# Substitutions in a nanobody against a bacterial DUF4242 domain-containing protein

Target, the DUF4242 domain-containing protein: MPRYLIERNIPGASKLTSEDLCNISAKSNQVVAGLDRPYTWITSYVAGDKIYCVHEADSAETVYRHAREGGFPADLVSEIASEFGPQTARQTARV

Starting nanobody, numbered sequentially: QVKLEESGGGLVQAGGSLRLSCAASGSISFITRMGWFRQAPGKEREFVADIFYTEGTIYYADSVKGRFTIYRDNYKNTVYLQMNSLKPEDTAVYYCNAISLKGYKDYWGQGTQVTVSS

Predicted structure:
């Protein structure tokens, strides 16, 4: 099932408190449960004036529906083509 | 806290027009969405239209597409609902709604009555 990176522009996002994020998380979980579609909220990062989310969903349309139902901005939704990290180098080094 | 004040409701004949206003005040910096819902007597509250603040995305219920227009003031957290070609089935109490990420909460106005007579 595809994974999506969602960029959300939220001026002042880094000033949201742990209590704010707790409440936002509860709403996101409620929306996910109500979609009647395969959907997993994997993780979110707050950085500067943005929140970046990684969701697993059957389509980008479902990601936009989650955003709409939760009142979350979805300024850019991109399907994640690949993921790599330090372990990736060992795949090419093995003979 | 966010406070929402609706205005512009009233009595109008079918085919007429009204413009509703909703002004947001208080702790408004984290509002991400404002919009309109309506509730007719004996029915559940239903979505009418909303607008997302940062990207400006607008959504309409199918029952109002092409007749209603939502837009906002360039200066303030005020949204408007221009309602044209009104029908008796548009009769309802119209509620302004706002979503804020601060304390994550839905905020609701007191409602404004719209009555469309034949």
């Amino acid at each position: 099932m595809p994974r999506y990176l969602i960029e959300r522009n939220i001026p002042g996002a880094s000033k949201l408190t742990s209590e704010d994020l707790c409440n936002i998380s509860a709403k996101s979980n409620q929306v996910v449960a109500g979609l009647d579609r395969p959907y997993t909220w994997i993780t979110s990062y707050v950085a500067g004036d943005k929140i970046y989310c990684v969701h697993e969903a059957d389509s980008a349309e479902t990601v936009y529906r989650h955003a709409r139902e939760g009142g979350f901005p979805a300024d850019l939704v991109s399907e994640i083509a690949s993921e790599f990290g330090p372990q990736t180098a060992r795949q090419t080094a093995r003979v | 806290q966010v406070k929402l004040e609706e205005s512009g409701g009233g009595l109008v004949q079918a085919g007429g027009s009204l413009r509703l206003s909703c002004a947001a005040s208080g702790s408004i910096s984290f509002i991400t969405r404002m919009g309109w819902f309506r509730q007719a007597p004996g029915k559940e509250r239903e979505f009418v239209a909303d607008i997302f603040y940062t990207e400006g995305t607008i959504y309409y219920a199918d029952s109002v597409k092409g007749r209603f227009t939502i837009y906002r003031d360039n200066y303030k957290n005020t949204v408007y609902l221009q309602m044209n070609s009104l029908k008796p089935e548009d009769t309802a109490v119209y509620y302004c709604n706002a979503i804020s990420l601060k304390g994550y909460k839905d905020y609701w106005g007191q409602g404004t009555q719209v009555t469309v007579s034949s």

Every structure and binding effect described here was computed, not measured.

## 1. F30G

Introducing F30G gave a large decline in predicted binding. In the parent, the best design so far, CDR1 residue Phe30 lay against target Ile10, Gly12 and Leu16. Glycine probably left that hydrophobic patch uncovered, and the mutant could not be placed reliably. It was dropped.

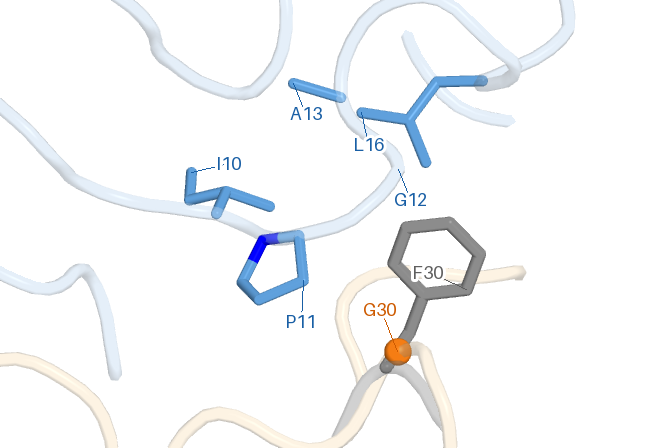
F30G, with the old side chain gray, the new residue orange, and target residues including Ile10, Gly12 and Leu16 blue. Each close-up shows one of several predicted models, with close polar atoms joined by dashes; the discussion ignores those that don't recur across predictions.

## 2. F30Y and L101G

The computed call for F30Y with L101G was a large loss, and the parent stayed. Tyrosine added a hydroxyl to a ring in nonpolar surroundings, while glycine removed the CDR3 side chain that met target Ile10, Ile24 and Phe72. No dependable complex emerged, and either substitution could have been responsible.

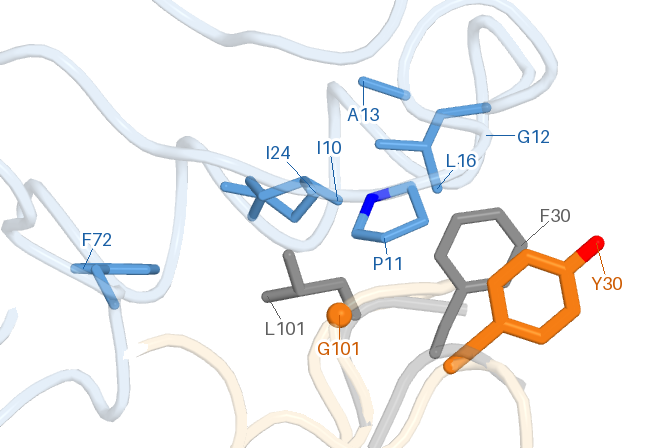
F30Y and L101G laid onto the parent's pose, near target Ile10, Leu16, Ile24 and Phe72.

## 3. F30W and K102R

By the model's reckoning, the F30W/K102R mutant bound far more weakly than the parent, which was kept. CDR3 Lys102 had formed a salt bridge with target Asp20. Both substitutions preserved chemical character but added bulk, so crowding was plausible, although the mutant's placement was too uncertain to show it.

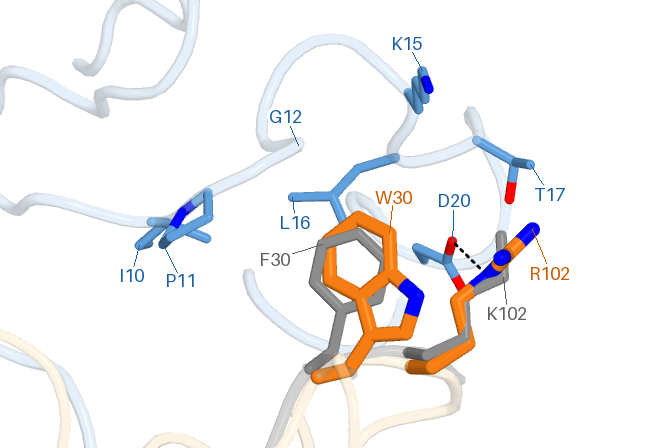
F30W and K102R near target Ile10, Leu16 and Asp20.

## 4. Y104F

Y104F brought a decline in predicted binding and was rejected. CDR3 Tyr104 had rested against target Asn23, Ile24, Lys27 and Phe72 and hydrogen-bonded to the Gly70 backbone. Phenylalanine lost that bond and the Asn23 contact, suggesting that the hydroxyl helped anchor the ring. Framework Phe47 also lost contact with target Arg68.

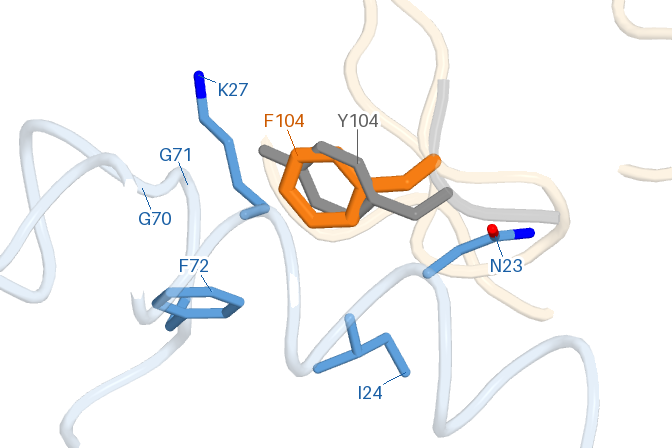
Y104F near target Asn23, Ile24, Lys27, Gly70 and Phe72.

## 5. I99R

The prediction for I99R was a loss, so the parent stood. CDR3 Ile99 had sat against target Gly71, whereas the mutant had no well-defined binding position. A long, charged side chain may have been a poor match for this close approach to the target backbone.

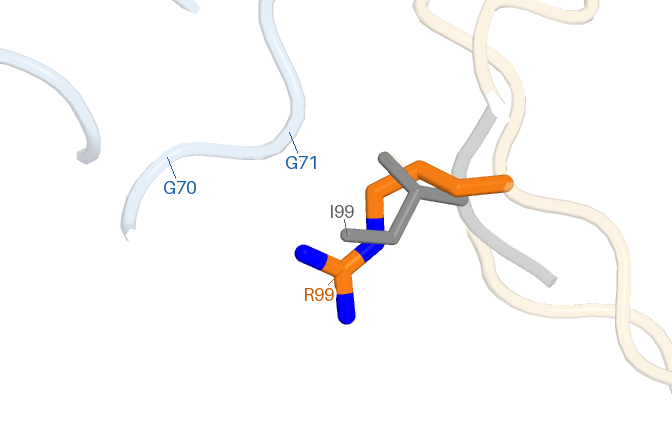
I99R near target Gly70 and Gly71.

## 6. K102M and G103T

The K102M/G103T mutant was modelled as a far weaker binder and discarded. Methionine could not preserve the salt bridge to target Asp20, and threonine added a branched side chain where the CDR3 backbone had hydrogen-bonded to that same aspartate. The resulting structure was unreliable, and the effects could not be separated.

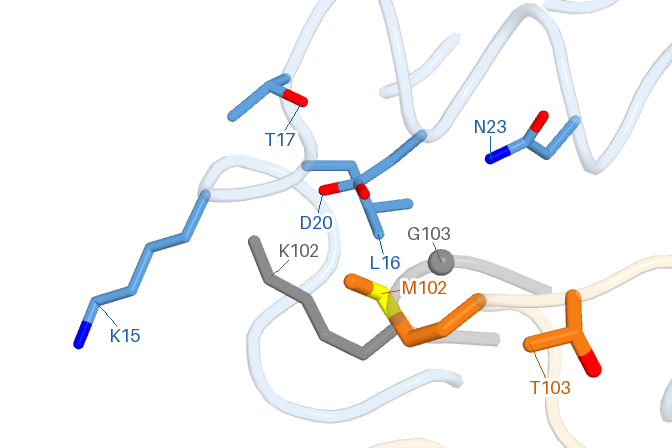
K102M and G103T near target Thr17, Asp20 and Asn23.

## 7. T32G and Y104W

Introducing T32G with Y104W sharply lowered predicted binding, and neither was kept. CDR1 Thr32 had hydrogen-bonded to the backbone of target Gly71 and touched Pro73. Glycine may have loosened that loop, or tryptophan may have fitted the tyrosine site poorly. No trustworthy pose was available to decide.

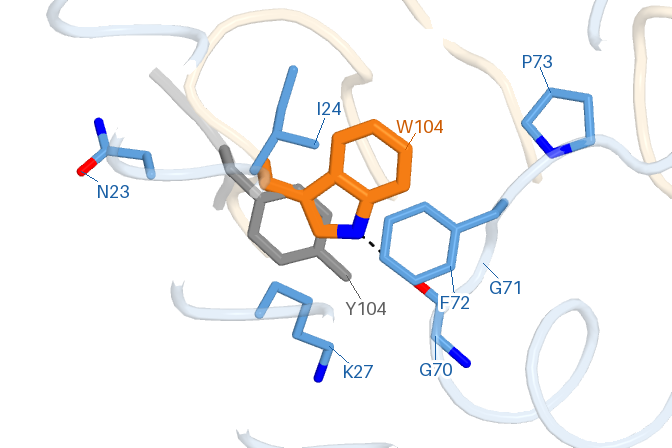
Y104W near target Ile24, Lys27, Gly70 and Phe72.

## 8. Y59F

The computed call for Y59F was essentially no change, and the parent stayed. Either ring at this CDR2 position lay against target Arg68, so the hydroxyl appeared dispensable. Binder Glu55 lost its contact with target Pro73 at no evident cost.

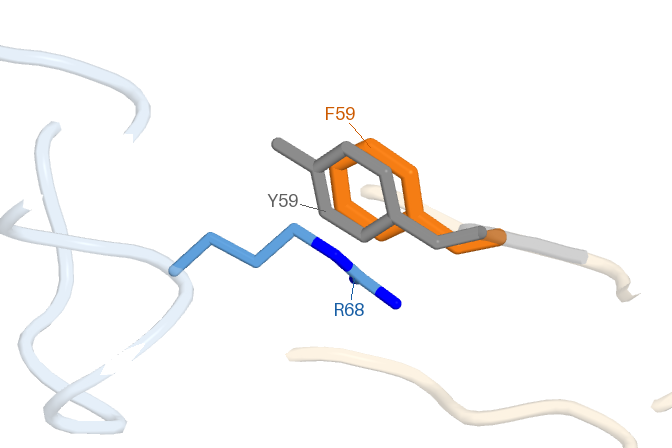
Y59F beside target Arg68.

## 9. D50N

By the model's estimate, the D50N mutant bound about as well as the parent, and it was not adopted. CDR2 Asp50 had formed a salt bridge with target Arg68. Asparagine made no lasting contact, and binder Phe47 also lost touch with that arginine. Perhaps the bridge only just repaid the cost of removing water from its charges.

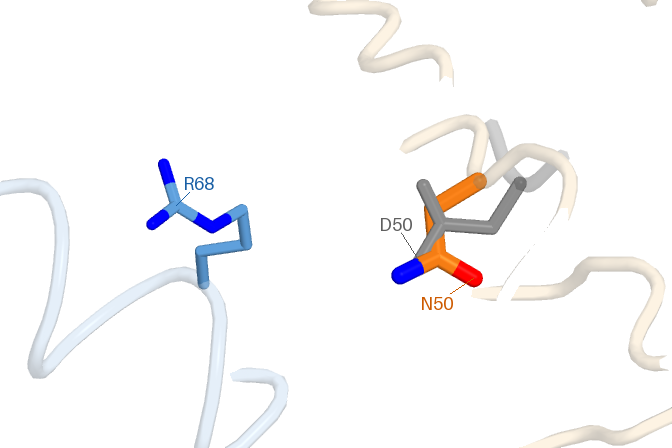
D50N beside target Arg68.

## 10. R33T and D50E

R33T with D50E produced no real shift in predicted binding, leaving the parent in place. CDR1 Arg33 had hydrogen-bonded to the backbone of target Arg68, while threonine touched Gly71 instead. Binder Glu50 only grazed Arg68, again suggesting that the salt bridge was optional.

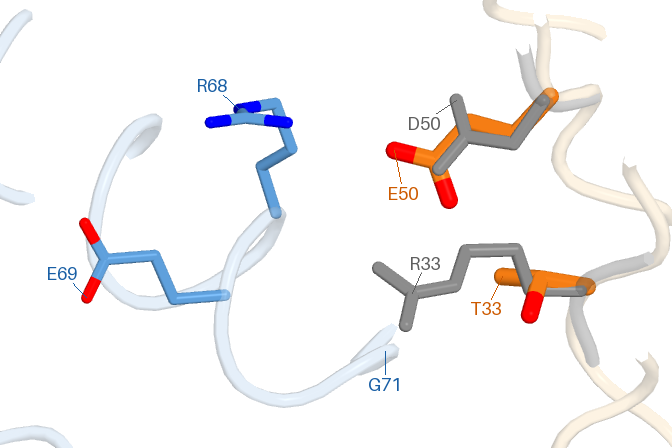
R33T and D50E near target Arg68, Glu69 and Gly71.

## 11. F52Y and D106E

The prediction for F52Y with D106E was a gain, and this mutant became the parent. CDR2 Phe52 had contacted target Arg68, Gly71 and Phe72. Tyrosine stayed against Gly71 and hydrogen-bonded to the Arg68 backbone, although binder Phe47, Glu55 and Ile99 lost packing contacts. CDR3 residue 106 made no steady contact in either form, so the new bond was the likelier cause, but neither substitution was tested alone.

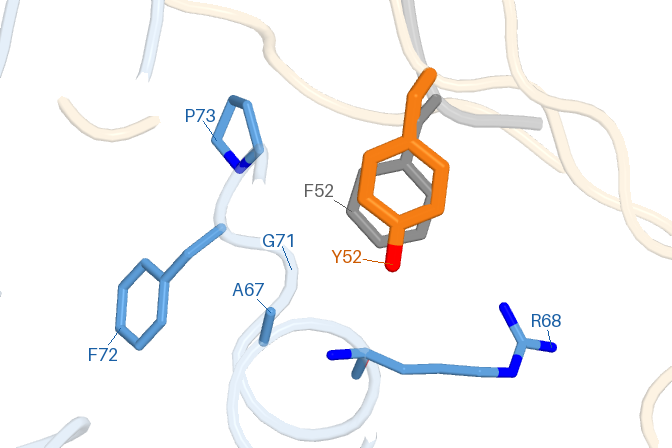
F52Y near target Ala67, Arg68, Gly71 and Phe72.

## 12. F30N and Y104N

The F30N/Y104N mutant was computed to bind far more weakly than the parent and was dropped. Small polar amides replaced the rings that had covered target Ile10 and Leu16 on one side and Ile24 and Phe72 on the other. The complex became uncertain, probably through loss of hydrophobic contact.

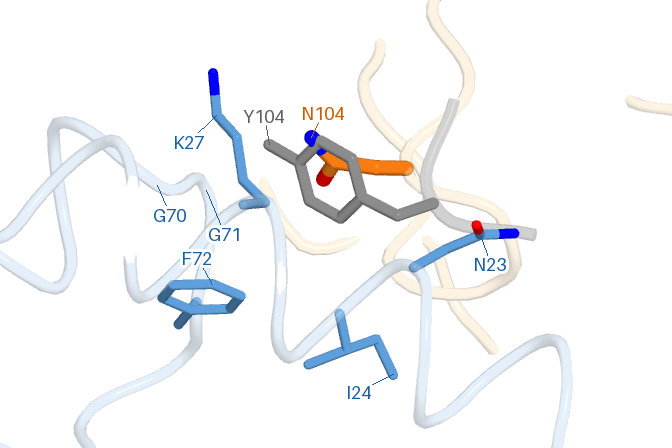
Y104N near target Asn23, Ile24, Lys27 and Phe72.

## 13. R33F and K102R

Introducing R33F with K102R caused a steep decline in predicted binding, so the parent remained. Phenylalanine removed a positive charge near target Arg68, while arginine reshaped the partner of target Asp20. No credible pose resulted. K102R had now appeared in two large losses, but never alone.

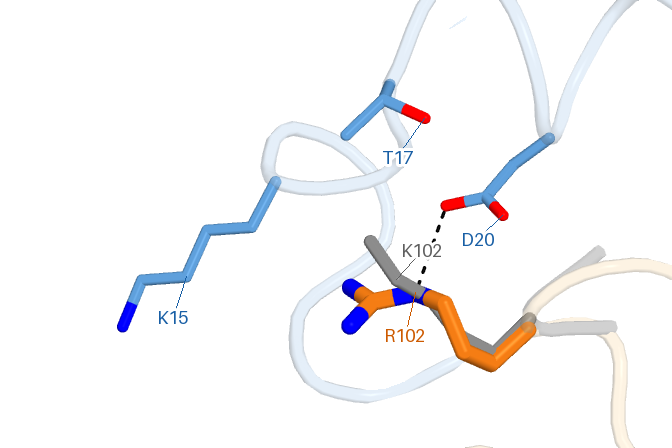
K102R near target Lys15, Thr17 and Asp20.

## 14. D50N and L101V

The modelled call for D50N with L101V was a loss, and both were rejected. Leu101 had reached target Ile10, Ile24 and Phe72, but the shorter valine reached only Ile24, which binder Tyr104 stopped contacting. Asn50 again gave up the salt bridge. Since D50N alone had been neutral in the earlier parent, valine was the probable cause.

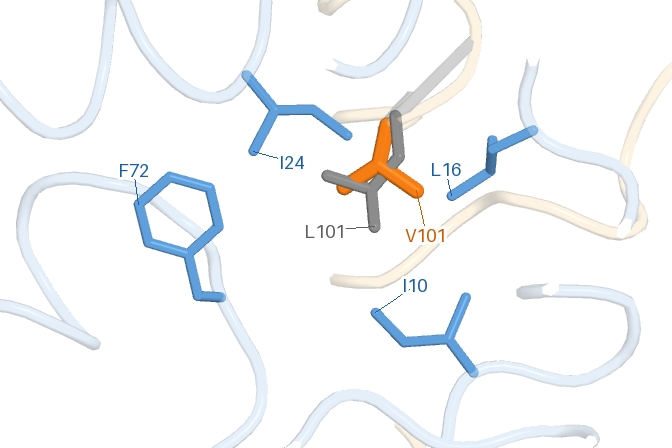
L101V near target Ile10, Leu16, Ile24 and Phe72.

## 15. F30V

By the model's reckoning, the F30V mutant was weaker than the parent, which was retained. Valine still touched target Ile10, Gly12 and Leu16, but presumably covered them less fully than the ring. Elsewhere, binder Gly103 lost a backbone hydrogen bond to target Asn23, and binder Glu55 gained one to the backbone of target Ala74.

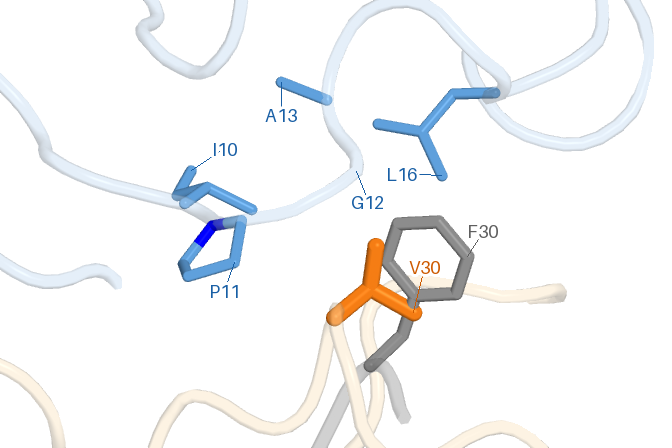
F30V near target Ile10, Gly12 and Leu16.

## 16. Y52F and Y104V

Y52F with Y104V gave a large drop in predicted binding and was set aside. The pair removed hydrogen bonds to the target backbone at Arg68 and Gly70. Val104 also fell short of target Phe72, and binder Gly103 lost its bonds to target Asp20 and Asn23, suggesting a disturbance along CDR3.

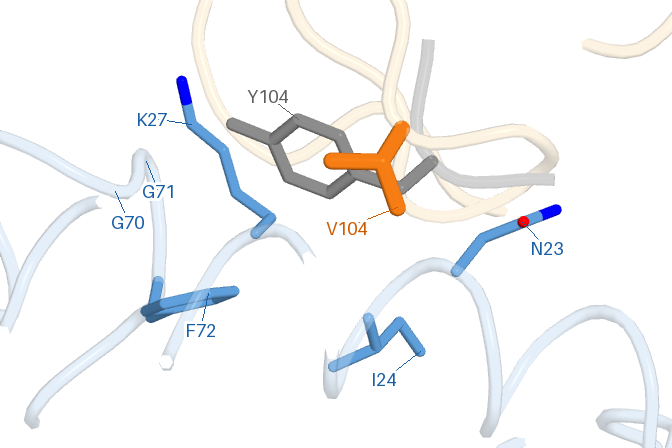
Y104V near target Asn23, Ile24, Lys27 and Phe72.

## 17. I99K

The computed call for I99K was a large loss, so isoleucine stayed. Ile99 only brushed target Gly70 and Gly71 in this parent, yet lysine left the nanobody without a clear placement. As with arginine, a long cationic side chain seemed hard to accommodate.

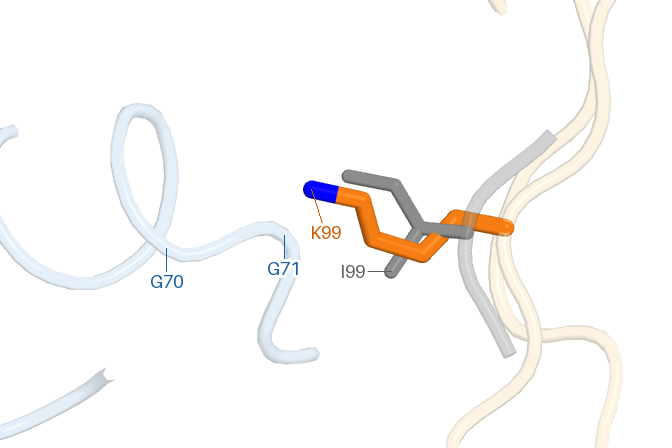
I99K near target Gly70 and Gly71.

## 18. E55S and G103R

The E55S/G103R mutant was predicted to bind more strongly and became the parent. CDR2 Glu55 had been close to target Asp75, and serine, which scarcely touched it, plausibly relieved charge repulsion. Arg103 kept the backbone hydrogen bonds to target Asp20 and Asn23 while bringing positive charge to an acidic stretch of helix. Binder Tyr52 shifted its packing from target Gly71 to Pro73. Either substitution could have supplied the gain.

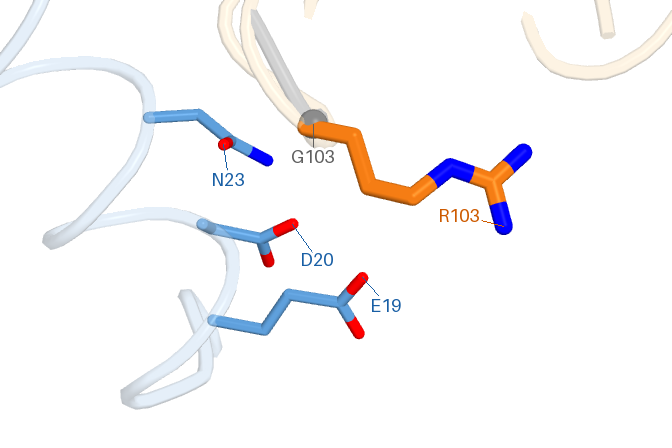
G103R near target Glu19, Asp20 and Asn23.

## 19. Y53W

Introducing Y53W improved predicted binding, and it was carried forward. Neither ring at this CDR2 position made steady contact with the target. Binder Tyr52 gained a hydrogen bond to the backbone of target Ala67, while binder Thr54 lost its contacts with target Asn9 and Pro11. The loop may have resettled, but the contacts did not clearly explain the gain.

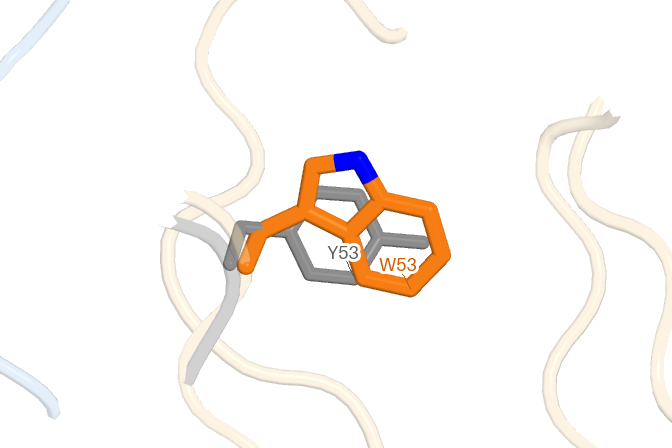
Y53W, with no target residue close enough to be drawn.

## The final design and what the target wants

Mutant 19 was the best overall. It carried F52Y, Y53W, E55S, G103R and D106E, had a confidently modelled interface, and was predicted to bind far better than the starting nanobody.

Final sequence: QVKLEESGGGLVQAGGSLRLSCAASGSISFITRMGWFRQAPGKEREFVADIYWTSGTIYYADSVKGRFTIYRDNYKNTVYLQMNSLKPEDTAVYYCNAISLKRYKEYWGQGTQVTVSS

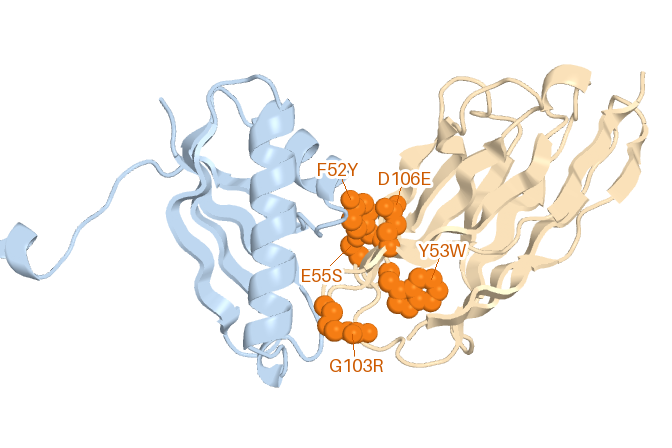
The final complex, with the target pale blue, the binder pale orange and the side chains that differ from the start as orange spheres.

The predictions favored a closely fitted hydrophobic core: binder Phe30 over target Ile10 and Leu16, Leu101 spanning target Ile10, Ile24 and Phe72, and Tyr104 combining ring contacts with a hydrogen bond to target Gly70. Around that core, they favored a second backbone-bonding tyrosine at binder position 52, tryptophan at 53, a small neutral residue at 55, and Lys102 and Arg103 beside target Asp20 and Glu19. The evidence for positions 52, 55, 102 and 103 came only from paired substitutions.

The binder's salt bridge from Asp50 and the hydroxyl of Tyr59 appeared optional. The predictions disfavored shrinking the side chains at 30, 101 or 104, removing the Tyr104 hydroxyl, and placing lysine or arginine at 99. Larger rings at 30 or 104 also fared poorly, though always alongside another substitution.